# Side-chain changes in a minibinder against a GRAM domain-containing protein

A tryptophan near the N terminus is the most distinctive residue of this site on a GRAM domain-containing protein from Saccharomycetales. The binder is a helical miniprotein of 63 residues. All structures and binding effects described here come from computation, not experiment.

Target sequence: MSLNWVMLKEGNPPFVLLPEETLKFQSPERNGIELKAKYEKGAANITATGRIFLTTKRIVFVSSHGDFNSFTILFPQIKAHTLEQPWFGPNRWRGSFVNESLENGLRQEVYDFTLVFNEGGAFEFVKMFDKVFTDVGEQLPAYSER

Starting binder: DKIAELYAVMRELKKAVQESGDEDLMVRMQAVPDTVMLQKEPSDKSYEIFFKALEKIRKELNQ

At the start, binder helices 1 and 2 meet a target loop carrying that tryptophan, Trp5, and its neighbour Met7. Helix 2 also reaches target Leu18, Arg58 and Leu74. Each design modifies the running best, initially the starting binder, and is compared with it. Changed residues always belong to the binder.

## Design 1

Given Tyr7 to Leu and Met37 to Gln, the model expects essentially unaltered binding. In helix 1, the smaller leucine keeps target Glu103 but loses Trp5 and Asn104. In helix 2, glutamine trades methionine's broad packing for hydrogen bonds to the backbone of target Met1 and Ser2, which may offset the losses. Neither change is kept.

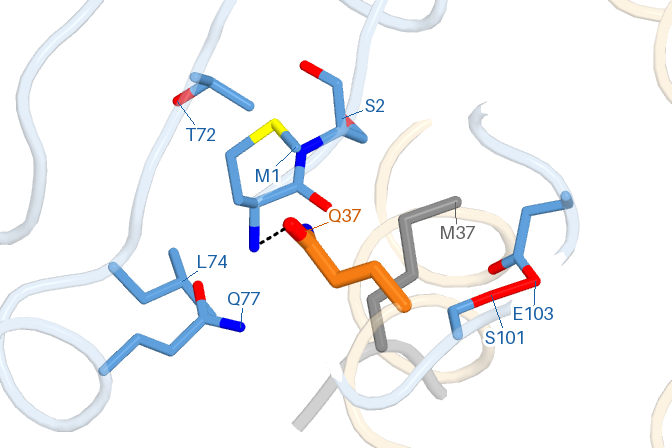
Met37 to Gln near target Met1, Ser2 and Gln77, with the old side chain gray, the new one orange and target residues blue. Dashes in these pictures mark polar contacts in a single prediction; the text counts only contacts that most of the models share.

## Design 2

Val27 to Ile with Gln30 to Met yields a much poorer predicted binder, with no reliable placement on the target. Both sit in helix 2, where Val27 touched target Val16 and Pro19, and Gln30 hydrogen-bonded to the backbone of target Trp5 and Met7. Methionine cannot replace those amide bonds, making it the likelier cause. The pair is dropped.

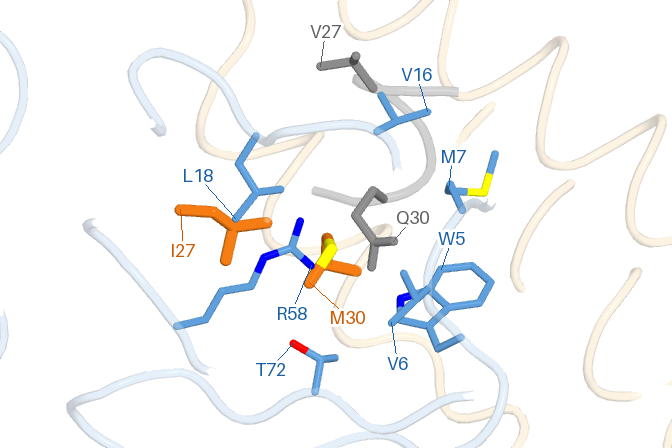
Gln30 to Met and Val27 to Ile near target Trp5, Met7 and Val16.

## Design 3

According to the structural model, Lys14 to Gln with Ala31 to Glu increases binding. In helix 1, Lys14 packed against target Trp5 and Met7; glutamine stays against Trp5 and hydrogen-bonds to the backbone of Asn4 and Trp5. Binder Arg11 also moves its backbone bond from target Glu103 to Asn4. Glu31, in helix 2, only grazes the target, so the new bonds seem the better explanation, though neither change is tested alone. This becomes the running best.

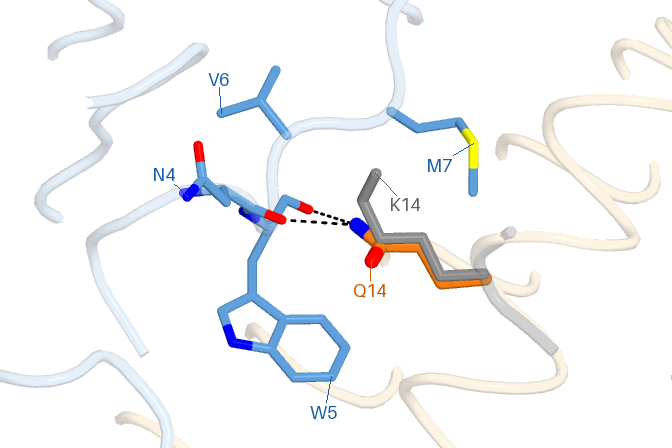
Lys14 to Gln beside target Asn4, Trp5, Val6 and Met7.

## Design 4

With Arg11 to Ile and Lys56 to Gly, expected binding is diminished. Isoleucine still touches target Trp5 but loses arginine's bond to the Asn4 backbone and its salt bridge with Glu103. Binder Gln14 also loses its bond to target Trp5. Position 56 makes no lasting contact, although glycine could destabilize helix 3. Both changes are discarded.

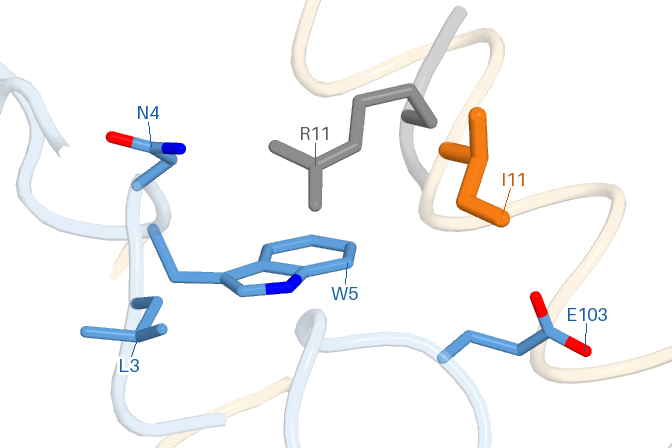
Arg11 to Ile near target Asn4, Trp5 and Glu103.

## Design 5

For Tyr7 to Leu with Val27 to Trp, the predicted verdict is a severely impaired binder. Leu7 gives up tyrosine's contacts with target Met1, Ser101 and Glu103. Trp27 keeps target Leu18 and Pro19 but loses Val16, and the binder shifts position. Since Leu7 was tolerated in design 1, the bulky indole is the main suspect. The running best stands.

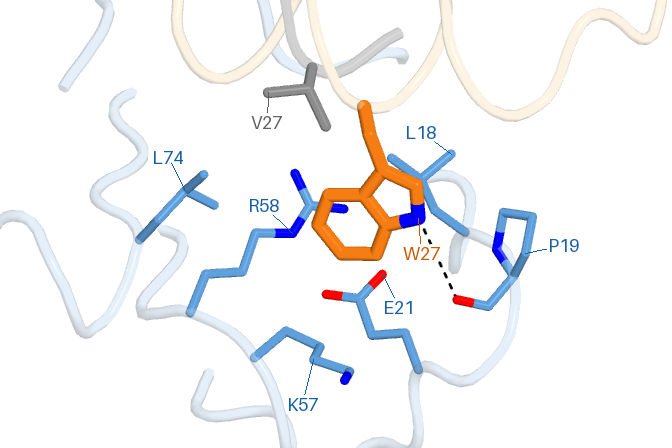
Val27 to Trp near target Leu18 and Pro19, with the previous binder superimposed on the variant's pose.

## Design 6

Combining Tyr7 to Phe, Arg28 to Glu, Gln30 to Met and Val32 to Ala sharply decreases modelled binding and leaves the pose uncertain. Phenylalanine lacks the hydroxyl for bonding to target Ser101, while positions 28 and 32 of helix 2 had no stable contacts to lose. The change shared with design 2 is Met30, again suggesting that the target backbone needs a polar partner there. Nothing is retained.

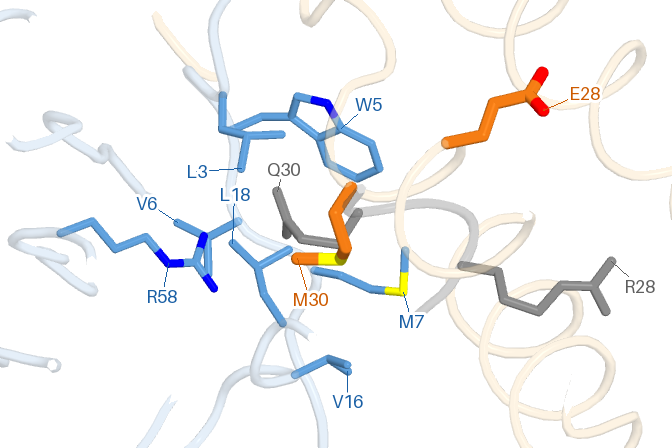
Gln30 to Met and Arg28 to Glu, shown with target Trp5, Met7 and Leu18.

## Design 7

Given Gln30 to Phe and Pro33 to Trp, the model expects far weaker binding and finds no dependable pose. The rings replace the amide bonded to the backbone of target Trp5 and Met7 and a compact proline lying against Met1 and Trp5. Lost hydrogen bonds and crowding along helix 2 could both contribute. Both changes are dropped.

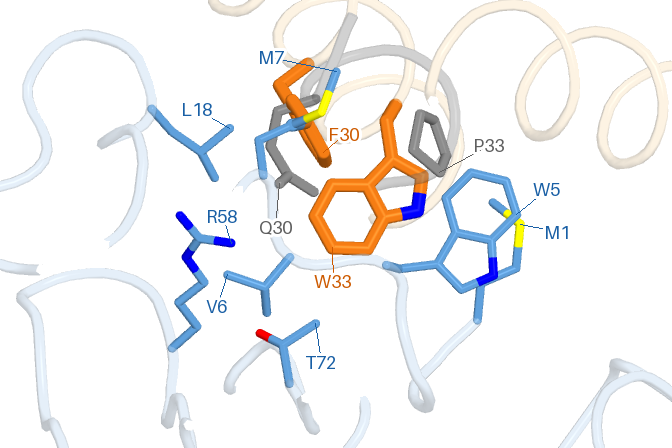
Gln30 to Phe and Pro33 to Trp near target Met1, Trp5 and Met7.

## Design 8

Asp22 to Asn with Pro33 to Ile gives an improved binder in the prediction. Loop position 22 makes no sustained contact before or after. Ile33 keeps target Trp5, which binder Met37 now also touches, but several contacts with target Met1 and binder Gln14's bond to Trp5 disappear. The contacts do not readily explain the gain; removing a proline may help helix 2 hold its shape. This is the new running best.

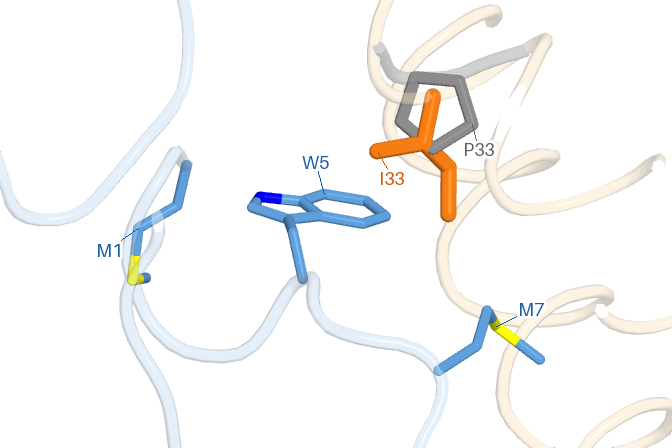
Pro33 to Ile beside target Met1, Trp5 and Met7.

## Design 9

In the structural model, Ile3 to Val with Met37 to Val decreases binding. Position 3, in helix 1, touches target Leu102 either way. Met37 reached target Ser2 and Trp5, whereas valine only brushes nearby residues. Since glutamine was tolerated in design 1, length may matter more here than hydrophobicity. Neither change is kept.

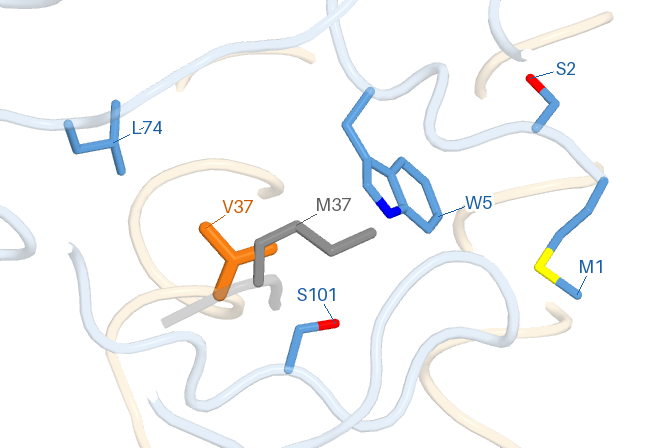
Met37 to Val near target Ser2, Trp5 and Leu74.

## Design 10

With Lys40 to His and Glu41 to Arg, expected binding is about the same. In the loop after helix 2, histidine keeps lysine's packing against target Glu100 and adds a hydrogen bond to it, while a backbone bond to target Gln108 is lost. Position 41 gives up only a glancing contact with target Leu102. The exchange appears even, and the running best stays.

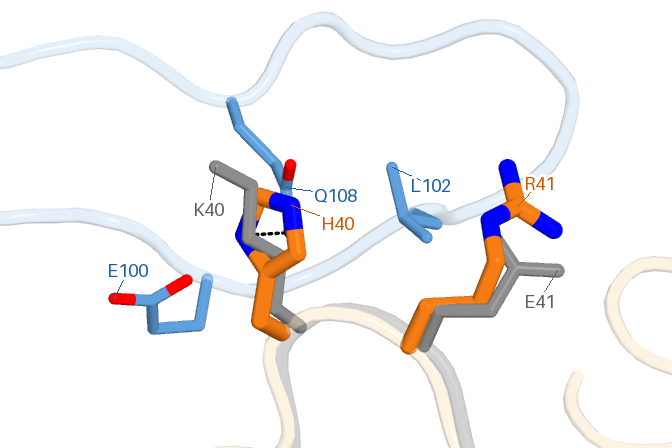
Lys40 to His and Glu41 to Arg near target Glu100, Leu102 and Gln108.

## Design 11

For Arg11 to Ala, Val27 to Leu, Met29 to Arg and Ile33 to Ala, the computed verdict is a greatly impaired binder. Ala11 loses the bond to target Asn4 and hardly reaches Trp5. Leu27 keeps target Pro19 but not Val16 or Leu18, and Ala33 offers Trp5 less surface. In helix 2, Arg29 keeps target Met7 and adds a bond to the Trp5 backbone, apparently too little compensation. The set is discarded.

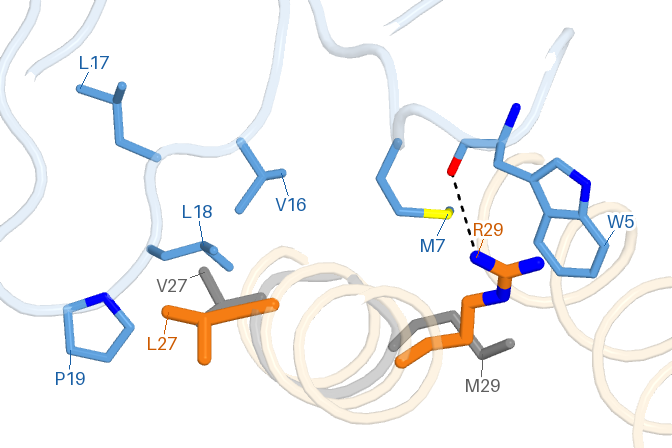
Val27 to Leu and Met29 to Arg near target Trp5, Met7, Val16 and Pro19.

## Design 12

Together, Ala4 to Gly, Gln14 to Lys, Gln30 to Glu and Lys40 to Arg leave modelled binding roughly unaffected. Glu30 loses the backbone bond to target Trp5 but keeps that to Met7 and forms a salt bridge with Arg58, which may be why it fares better than methionine or phenylalanine. Lys14 bonds to the backbone of target Val6 instead of Asn4. Arg40 still touches target Glu100, and position 4 in helix 1 had little contact to lose. None is carried forward.

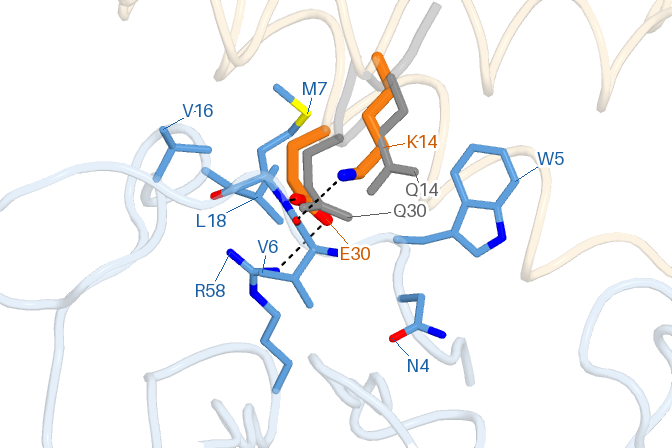
Gln30 to Glu and Gln14 to Lys near target Trp5, Val6, Met7 and Arg58.

## Design 13

Given Ile33 to Arg and Glu41 to Arg, the model expects diminished binding. Arg33 still lies against target Trp5 and gains a salt bridge with Glu103, but binder Arg11 loses its bond to target Asn4. Arg41 makes no lasting contact and was tolerated in design 10, so the likelier cost is placing a charge where isoleucine packed. The running best is unchanged.

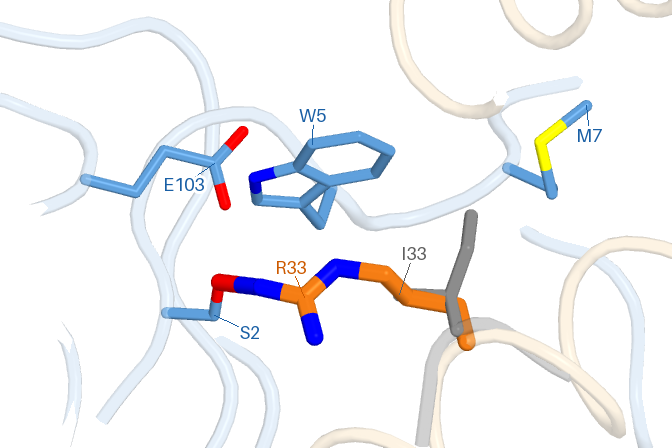
Ile33 to Arg near target Trp5, Met7 and Glu103.

## Design 14

Met26 to Gln, Val27 to Ile, Asp34 to Leu and Gln39 to Asp produce a better predicted binder. In helix 2, Asp34 touched target Leu74; leucine also packs against Leu18 and Arg58, plausibly filling a largely nonpolar patch. Gln26 keeps target Met7 and Val16 but loses Lys9, Ile27 keeps Leu18 and Pro19, and loop residue Asp39 makes no stable contact. Binder Gln14 gains a backbone bond to target Val6. Leu34 is an appealing explanation but is not isolated. All four changes enter the running best.

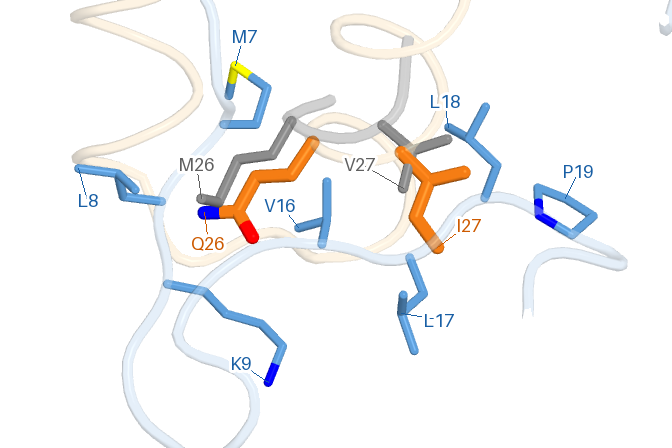
Val27 to Ile and Met26 to Gln near target Met7, Val16, Leu18 and Pro19.

## Design 15

According to the model, Ile27 to Phe with Thr35 to Val decreases binding. Phe27 adds target Val16 to its contacts, and Val35 in helix 2 sits closer against target Tyr143. However, binder Gln26 loses target Val16 and binder Gln30 loses target Arg58. As with tryptophan, a ring at position 27 may disturb the surrounding fit. Both changes are dropped.

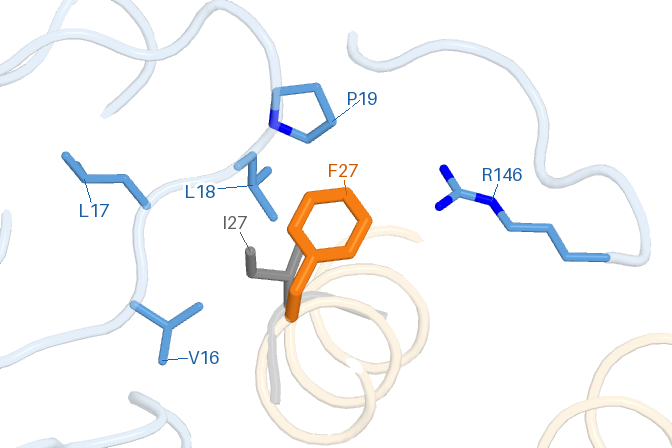
Ile27 to Phe beside target Val16, Leu18 and Pro19.

## Design 16

With Val17 to Tyr, Met29 to Ala, Glu31 to Ala and Ile33 to Phe, expected binding falls steeply and no trustworthy pose emerges. Val17 in helix 1, Met29 and Ile33 all packed against target Met7, so enlarging two and truncating the third probably spoils that enclosure. Glu31 touched target Leu18, though earlier designs accommodated alanine there. Nothing is kept.

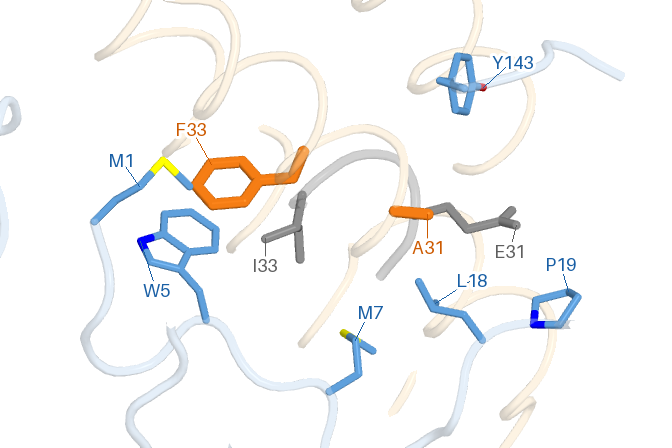
Ile33 to Phe and Glu31 to Ala near target Trp5, Met7 and Leu18, with the variant superimposed on the earlier design's pose.

## Design 17

For Gln18 to Leu, Met29 to His, Glu31 to Lys and Val32 to Ile, the predicted verdict is an impaired binder. Leucine at position 18 of helix 1 touches target Met7 but cannot keep glutamine's bond to the Leu8 backbone. Binder Gln14 also loses its bond to target Val6. His29 stays against target Met7, Lys31 moves from target Leu18 to Tyr143, and Ile32 keeps Tyr143. The lost backbone bonds may explain the decline, and the running best stands.

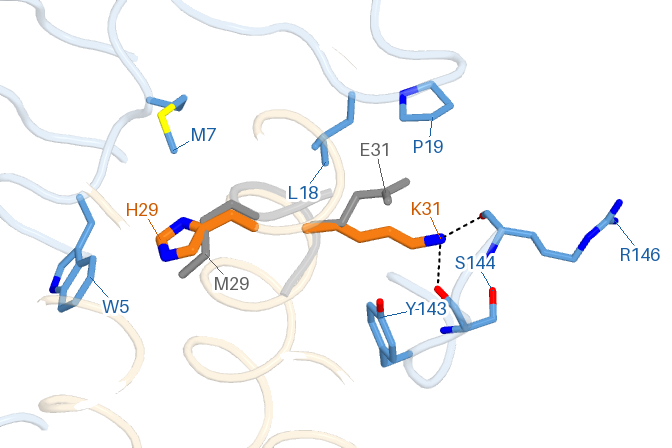
Glu31 to Lys and Met29 to His near target Met7, Leu18 and Tyr143.

## Design 18

Tyr7 to Arg with Glu31 to Lys leaves modelled binding about the same. Arg7 keeps target Met1 and adds Ser101, while Lys31 loosens the contact with target Leu18. Both positions seem permissive, which suggests that Lys31 was not the main problem in design 17. Neither change is adopted.

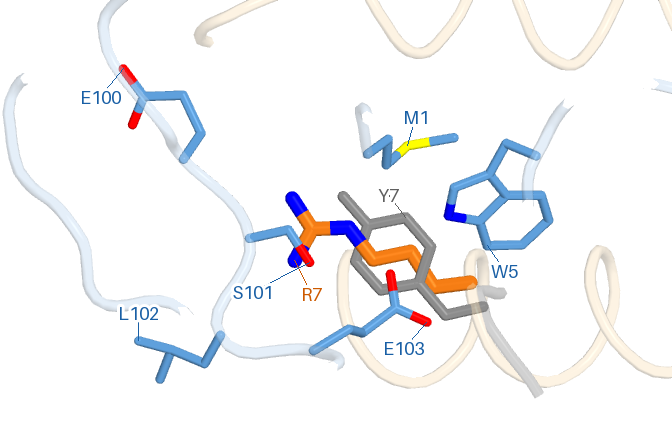
Tyr7 to Arg near target Met1, Ser101 and Glu103.

## Design 19

Given Arg28 to Leu and Lys52 to Ile, the model expects little difference in binding. Arg28 only skimmed target Arg146, whereas leucine packs against Tyr143. Position 52 in helix 3 just reaches target Glu145 either way. Extra packing on the target's C-terminal tail brings no evident benefit, and the running best stays.

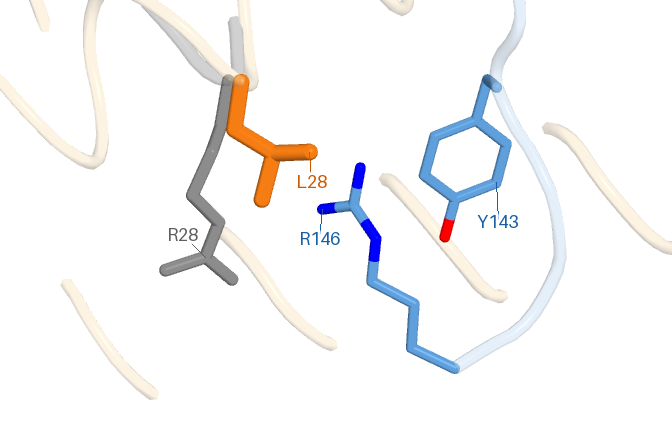
Arg28 to Leu near target Tyr143 and Arg146.

## The overall best design

Design 14 is the overall best, with a confidently modelled interface and predicted binding far better than at the start. It carries Lys14 to Gln, Asp22 to Asn, Met26 to Gln, Val27 to Ile, Ala31 to Glu, Pro33 to Ile, Asp34 to Leu and Gln39 to Asp.

Final binder: DKIAELYAVMRELQKAVQESGNEDLQIRMQEVILTVMLDKEPSDKSYEIFFKALEKIRKELNQ

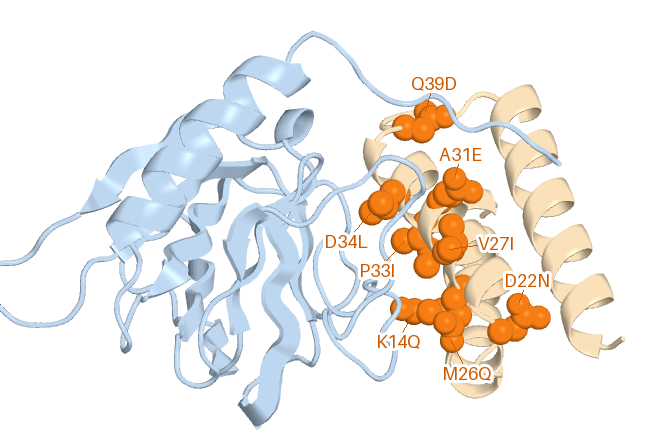
The whole final complex, with the target pale blue, the binder pale orange and side chains that differ from the start as orange spheres.

## What this target wants from a binder

The predictions favor polar side chains that bond to the target backbone from Asn4 to Leu8: binder Arg11, Gln14, Gln18 and Gln30. Arg11 also pairs with target Glu103. Lysine at 14 and glutamate at 30 are tolerated together, but every design with a nonpolar residue at 11, 18 or 30 fares worse.

Around these bonds, they favor moderately sized nonpolar residues: binder Met10, Val17, Met29 and Ile33 against target Trp5 and Met7, valine or isoleucine at 27 against target Leu18 and Pro19, and Leu34 against target Leu18, Arg58 and Leu74. Position 37 appears to need a long side chain, while binder positions 7, 28, 31, 40, 41 and 52 accept some variety.

Because changes are always tested in groups, individual preferences remain inferences. With that caution, the predictions favor avoiding aromatic rings at binder positions 27, 30 and 33, arginine at 33, and any change that gives up the polar partners of the target's N-terminal backbone.